Q: The target is the copper chaperone CopZ from Maribacter: MGIKLFISFFFLSALSFSDISAQESTSKIVMQTPNNITHATIAIDGMACQEGCANKIGANLKEAKGVLSADISFENKNGIIVFDPTVIGLEEIEHIITNTKFNNYVYTIKSIQINKE
The starting binder is a nanobody: EVQLVESGGGLVQPGGSLRLSCTTSTSINLLANLGWYRQAPGKQRELVASIRLLSGIKYADSMKGRFTISRDNARNTVFLEMNNLTTEDTAVYYCNAGEFTVVGGEEDYWGQGTQVTVSS

In silico complex, binder last:
């Protein structure tokens, strides 16, 4: 008889934990920034050849600070870019690709895949 | 996993301003999207503003002109500047981030939220 009342009372007190405010955010741990080299595989539309389009995109990427390598393939319709994400981000890499000038071709990005090492 | 921590919420009078901050545990240079959502009592969570790689900045229509989303890549921080606040802006504001996966999709992460209360 006392056990049933004990269990019911215990359940009611457990519901009051829903009032616990979110963990005080002073425990933020955003101090940890990745130092890893990042590999991005970027699908690129609009290239018409290797020597003009793809090689020009690659040359422009290789000139950017923080880009370690850029292998742009017309055959695969992609680029494999290795970069330091503390120096350069995907936004700037995208802008370099889409703003590359060669004739009147328009380059667009279809997708991005990220590997972190 | 991406950890997101919001700050800058609080109590403010109508017509006032607040600046929300969201700090991420990973470099925002690698994220597919960053955004702010809000949820008022009894309502569904709604978009406030977002920055999406490949698509740019988007605001919900009712926030356009009053709210500004921005980012500081060096500090892994996204901001929401909120001006001309009204009582209808009272809500919990959530930071959202999307991370690219190795299979080409995105995975979303959410902060725990920060309360914004607009009252006279």
């Amino acid at each position: 008889m006392g056990i049933k009342l004990f269990i019911s009372f215990f359940f009611l007190s457990a519901l009051s934990f829903s009032d616990i405010s979110a963990q005080e955010s002073t425990s933020k741990i955003v101090m940890q920034t990745p130092n890893n080299i990042t590999h991005a595989t970027i699908a690129i539309d609009g290239m018409a050849c290797q020597e003009g389009c793809a090689n020009k995109i690659g040359a422009n990427l290789k000139e950017a600070k923080g880009v370690l390598s850029a292998d742009i393939s017309f055959e695969n319709k992609n680029g494999i870019i290795v970069f330091d994400p503390t120096v350069i981000g995907l936004e700037e890499i995208e802008h370099i690709i889409t703003n590359t000038k060669f004739n009147n071709y328009v380059y667009t990005i279809k997708s991005i895949q990220i590997n972190k090492e | 996993e991406v950890q997101l921590v919001e700050s800058g919420g609080g109590l403010v009078q109508p017509g006032g301003s607040l600046r929300l901050s969201c700090t991420t545990s990973t470099s925002i240079n690698l994220l597919a999207n960053l955004g702010w959502y809000r949820q008022a009592p009894g309502k569904q969570r709604e978009l406030v503003a977002s920055i999406r790689l490949l698509s740019g900045i988007k605001y919900a229509d009712s926030m356009k002109g009053r709210f500004t989303i921005s980012r500081d890549n060096a500090r892994n921080t996204v901001f929401l500047e909120m001006n001309n606040l009204t009582t209808e802006d009272t809500a919990v504001y959530y930071c959202n981030a999307g991370e690219f996966t190795v299979v080409g999709g995105e995975e979303d992460y959410w902060g725990q939220g920060t309360q914004v209360t607009v009252s006279s």
How does it sit on the target?

A: The prediction cannot place it with any confidence. Every structure and binding outcome here comes from computation, not experiment. Residues are numbered sequentially along each chain, without an antibody scheme, and each variant is built on and compared with the incumbent, the best design so far.

Q: What does p.Gly104Arg, in CDR3, do to the strength of the complex?

A: It is predicted to weaken it. A flexible glycine becomes a long, positively charged residue, but neither version docks reliably, so contacts offer no explanation. The starting design remains the incumbent.

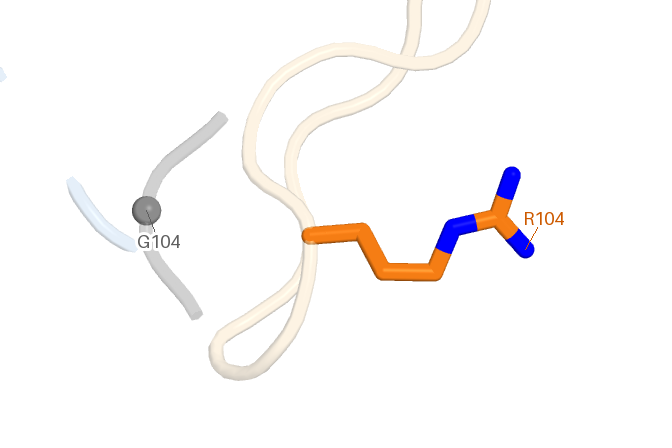
Close-up of p.Gly104Arg with the old binder laid onto the new pose, the old residue gray and the new orange; target residues, blue in close-ups, are too distant to appear. Throughout, dashed lines are the polar contacts of just the one model drawn; the discussion ignores those that don't recur across predictions.

Q: Would p.Leu30Met, in CDR1, be a step backward?

A: No, a predicted step forward, and the mutation is kept. The binder now has a defined pose, with its Met30 against target Phe83, Pro85, Gly89 and Leu90. Leucine and methionine are both hydrophobic, but the unbranched, flexible methionine may adapt better to this nonpolar patch.

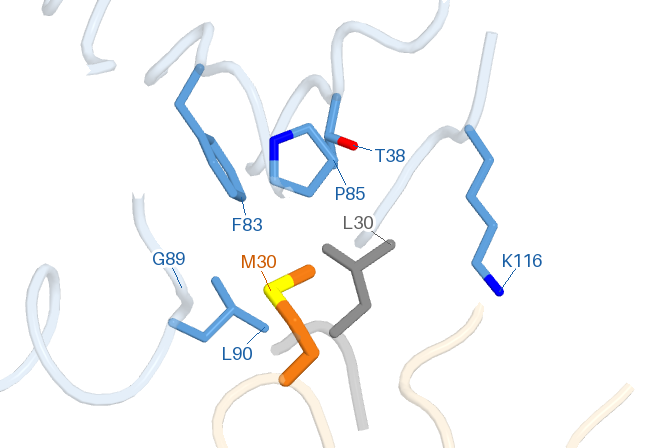
The p.Leu30Met site, with target Phe83, Pro85, Gly89 and Leu90.

Q: Does binding rise after p.Ser27Phe, also in CDR1?

A: Yes, computed binding rises sharply, making this the incumbent. Binder Ser27 has no consistent partner, whereas Phe27 lies against target Met31, Pro34, Pro85 and Thr86. Aromatic rings pair well with proline and methionine, which probably provides an anchor. Elsewhere, binder Val5 meets target Ile29, binder Asn76 meets target Met31, and binder Ser25 forms a backbone-to-backbone hydrogen bond with target Gln32.

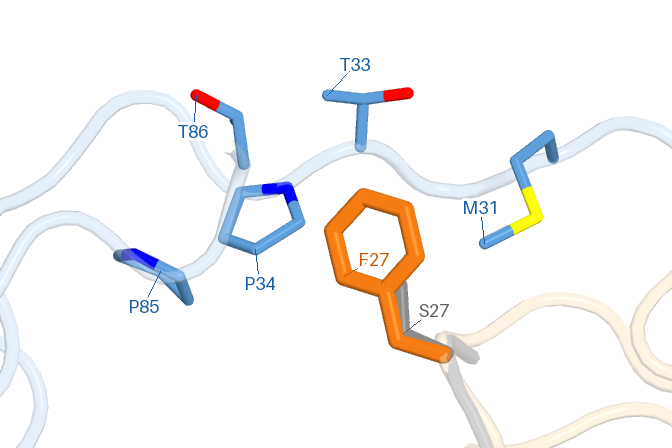
The p.Ser27Phe site, with the old binder laid onto the new pose beside target Met31, Pro34, Pro85 and Thr86.

Q: How does p.Leu54Met, in CDR2, affect affinity?

A: Predicted affinity decreases greatly, so the binder keeps Leu54. Either side chain rests on target Ile109, and the variant even adds contact between binder Leu53 and target Glu91, plus a backbone hydrogen bond from binder Val102 to target Gln113. These contacts do not explain the loss.

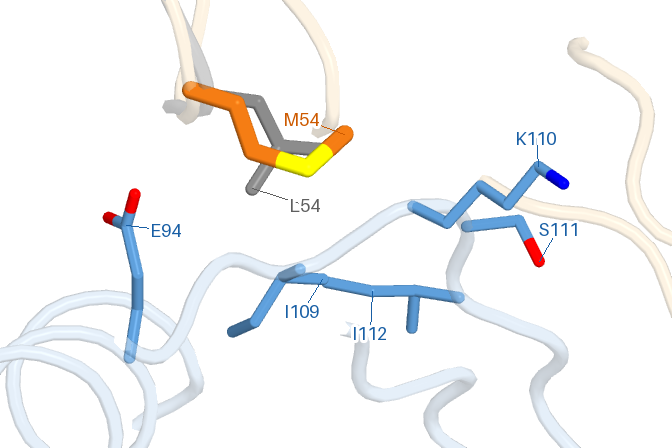
Close-up of p.Leu54Met with target Glu94, Ile109 and Ile112.

Q: How does p.Met30Val compare with the incumbent?

A: It probably underperforms, and Met30 stays. Binder Val30 still reaches target Phe83 and Leu90, but not Pro85 or Gly89, suggesting it is too short to span the patch. The pose moves: binder Asn29 picks up those two target residues, but contacts with target Ile29, Met31 and Gln32 are lost.

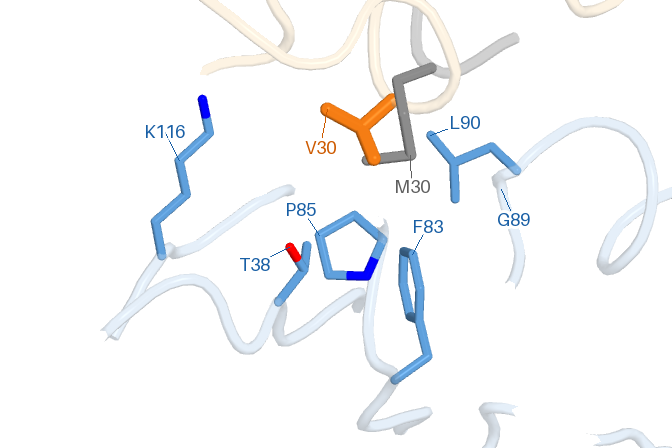
Close-up of p.Met30Val with target Phe83, Pro85, Gly89 and Leu90.

Q: What does p.Leu54Phe do to the strength of the complex?

A: It weakens the modelled complex severely and is dropped. The ring keeps leucine's contact with target Ile109 and adds target Glu94 and Ile112. CDR1 also gains contacts, but binder Val5, Ser25 and Phe27 lose their hold on target Ile29, Gln32 and Met31, respectively. Accommodating the ring may disturb that distant part of the interface.

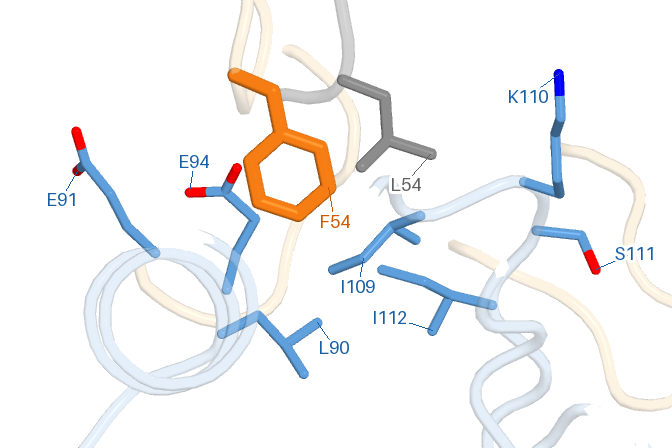
The p.Leu54Phe site, with target Glu94, Ile109 and Ile112.

Q: Would p.Leu54His be a step backward?

A: Yes, predicted binding worsens greatly, and Leu54 stays. The polar histidine still touches target Ile109 and hydrogen-bonds to target Glu94, but the backbone bond between binder Thr101 and target Ile114 disappears. Since flexible, aromatic and polar replacements all fare badly, leucine's particular shape may be what matters.

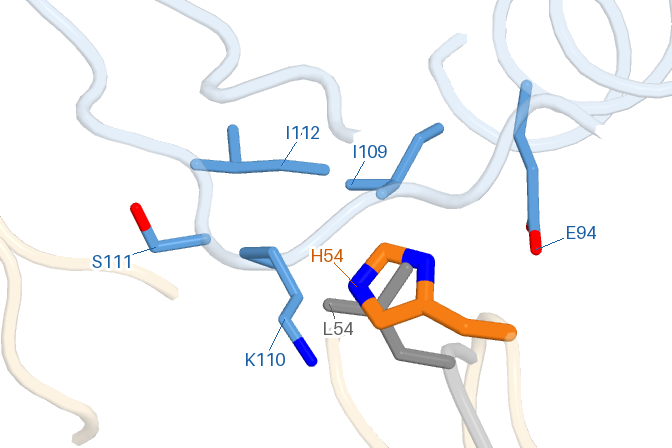
Close-up of p.Leu54His with target Glu94, Ile109 and Ile112.

Q: Does binding rise after p.Leu53Tyr, next door in CDR2?

A: No, it is expected to fall steeply, so the incumbent stands. Binder Leu53 sits against target Leu90 and Glu94, whereas the tyrosine variant cannot be placed reliably. The larger, rigid ring may not fit that space.

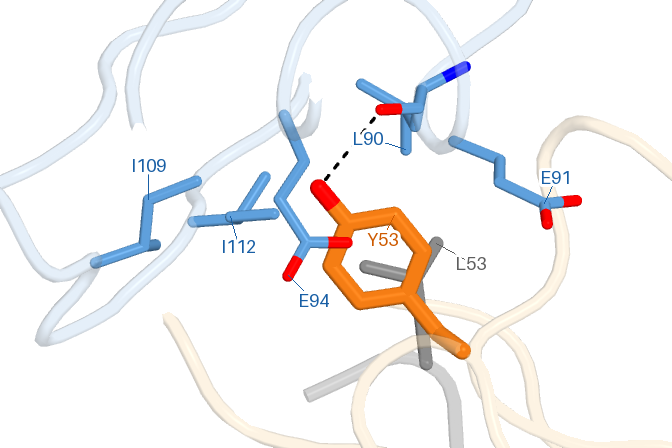
The p.Leu53Tyr site, with target Leu90, Glu91 and Glu94.

Q: What effect does p.Phe100Val, in CDR3, have on affinity?

A: Computed affinity decreases sharply, and the mutation is discarded. Binder Phe100 covers a hydrophobic cluster of target Leu90, Ile112 and Ile114; with valine, no dependable pose emerges. Valine is nonpolar too, so the site seems to need size as well as hydrophobicity.

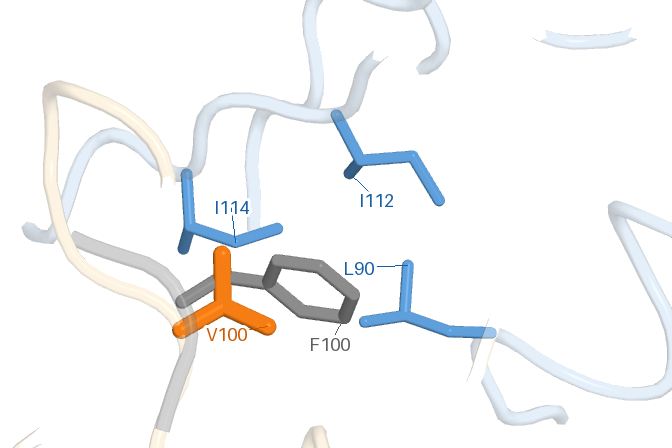
Close-up of p.Phe100Val with target Leu90, Ile112 and Ile114.

Q: How does p.Val103Thr, also in CDR3, compare with the incumbent?

A: It is predicted to outperform it and is carried forward. Both side chains only graze target Gln113, so the contacts leave the gain unexplained. Exchanging a methyl for a hydroxyl might suit a position exposed to water.

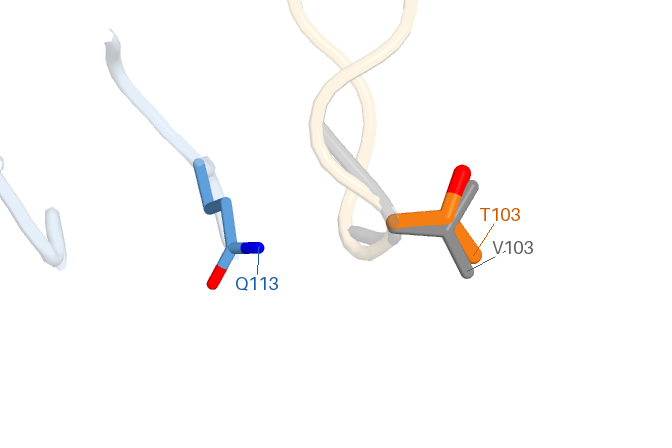
The p.Val103Thr site, with target Gln113.

Q: What does p.Ile28Leu, in CDR1, do to the strength of the complex?

A: Nothing notable in the prediction, so the binder keeps Ile28. Neither isomer engages the target steadily. Changes elsewhere may cancel out: for example, binder Asn29 gains a hydrogen bond to target Glu92, while binder Asn73 loses one to target Glu91.

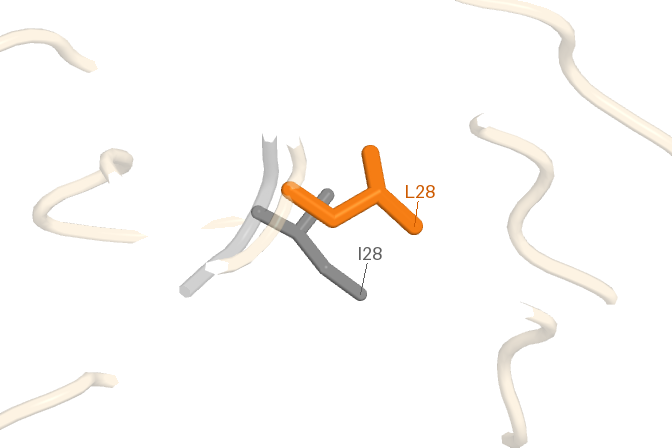
Close-up of p.Ile28Leu, with no target residue near enough to draw.

Q: Would p.Val102Tyr, in CDR3, be a step backward?

A: No, the prediction is more like standing still, and Val102 stays. Either residue bonds backbone to backbone with target Ile114, an interaction that needs no particular side chain. Packing against target Asn115 is lost without evident cost, as are binder Thr23's contact with target Ile29 and binder Glu99's salt bridge to target Lys116.

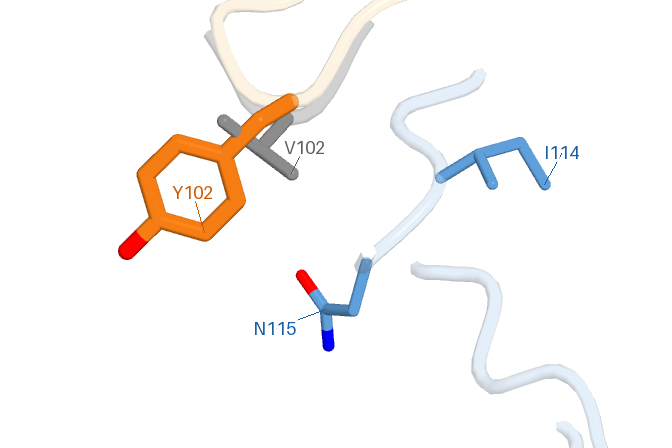
The p.Val102Tyr site, with target Ile114 and Asn115.

Q: Does binding rise after p.Phe27Ser?

A: No, modelled binding falls, and Phe27 is retained. Restoring serine trades the ring's contacts with target Met31, Pro34, Pro85 and Thr86 for a faint brush with Pro85. Binder framework contacts with target Ile29 and Gln32 go too, supporting the idea that the ring holds this region together.

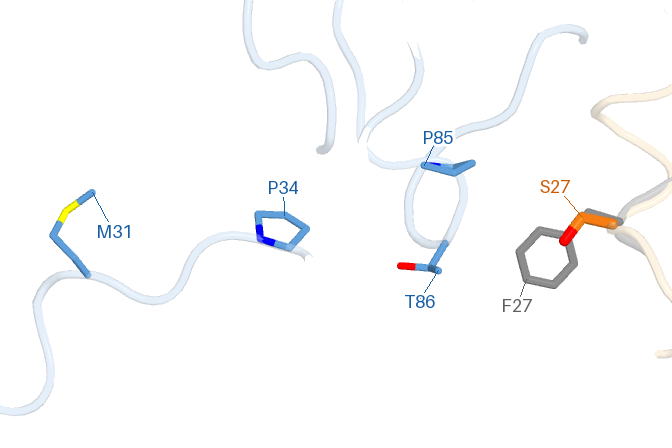
Close-up of p.Phe27Ser with target Met31, Pro34, Pro85 and Thr86.

Q: How does p.Phe27Glu affect affinity?

A: Predicted affinity decreases greatly, leaving the incumbent in place. Like serine, glutamate only skims target Pro85 and gives up the same framework contacts. Its larger penalty may reflect the cost of putting a charge beside a mostly nonpolar surface.

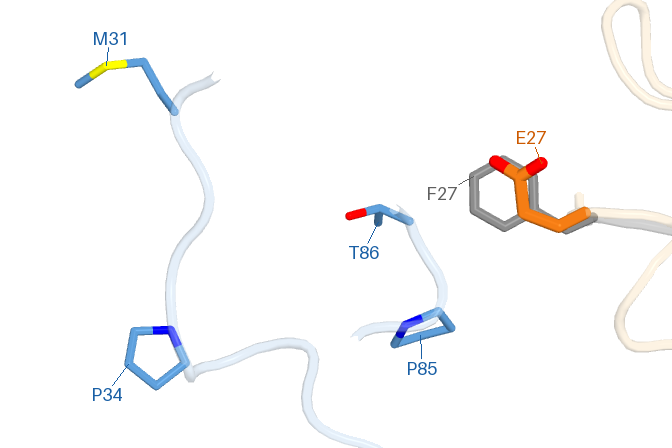
The p.Phe27Glu site, with target Met31, Pro34, Pro85 and Thr86.

Q: How does p.Phe100Gly compare with the incumbent?

A: It probably underperforms by a wide margin and is not kept. Glycine loses target Leu90 and Ile114 and scarcely reaches Ile112. The binder repositions, and despite some new contacts, its Met30 leaves target Phe83 and Gly89, while its Asn29 loses a backbone bond to target Glu91. The CDR3 ring thus appears to help seat CDR1 as well.

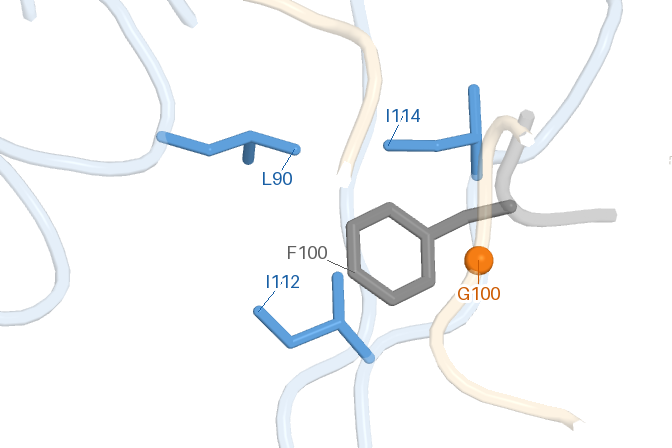
Close-up of p.Phe100Gly with target Leu90, Ile112 and Ile114.

Q: What does p.Met30Phe do to the strength of the complex?

A: It is predicted to weaken it drastically, so Met30 stays. Methionine's fit against target Phe83, Pro85, Gly89 and Leu90 gives way to an uncertain placement of the whole binder. With leucine and valine also inferior, this patch seems to prefer a long, slender, flexible side chain.

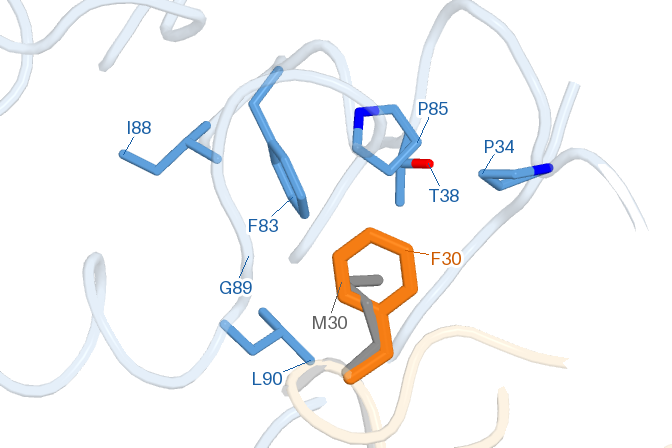
The p.Met30Phe variant laid onto the earlier design's pose, with target Phe83, Pro85, Gly89 and Leu90.

Q: Which design comes out best overall?

A: The one carrying p.Ser27Phe + p.Leu30Met + p.Val103Thr, which has a confidently modelled interface and is predicted to bind far better than the start.
Its sequence is: EVQLVESGGGLVQPGGSLRLSCTTSTFINMLANLGWYRQAPGKQRELVASIRLLSGIKYADSMKGRFTISRDNARNTVFLEMNNLTTEDTAVYYCNAGEFTVTGGEEDYWGQGTQVTVSS

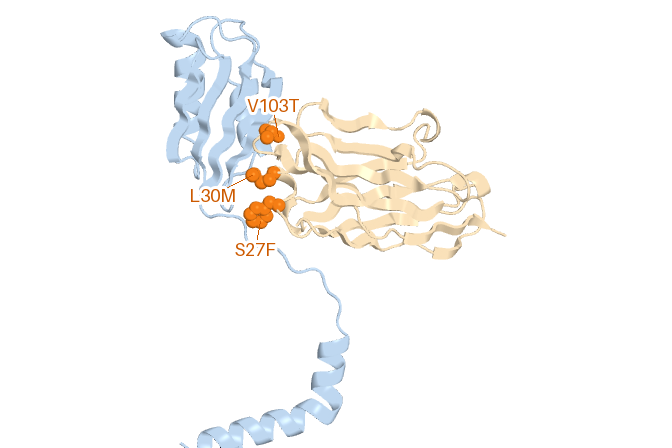
The whole final complex, with the target pale blue, the binder pale orange and the side chains that differ from the start as orange spheres.

Q: What does this target want from a binder?

A: The predictions favor hydrophobic side chains of the proper shape. Binder position 27 suits an aromatic ring against target Met31, Pro34 and Pro85, and position 30 a flexible methionine against target Phe83 and Leu90. Binder Phe100 supplies bulk over target Leu90, Ile112 and Ile114, while leucines at binder positions 53 and 54 meet target Leu90 and Ile109, respectively.

Around these, the model pairs backbones: binder Ser25 with target Gln32, binder Asn29 with target Leu90 and Glu91, and binder Thr101 and Val102 with target Ile114. Binder Arg71 and Glu99 form salt bridges with target Glu91 and Lys116, though the latter bridge seems dispensable.

On the binder, the predictions prefer threonine to valine at 103 and tolerate leucine at 28 and tyrosine at 102. They argue against a small or acidic residue at 27, a branched or aromatic one at 30, arginine at 104, shrinking Phe100, or enlarging Leu53. They also favor keeping Leu54, even when a replacement offers extra contacts.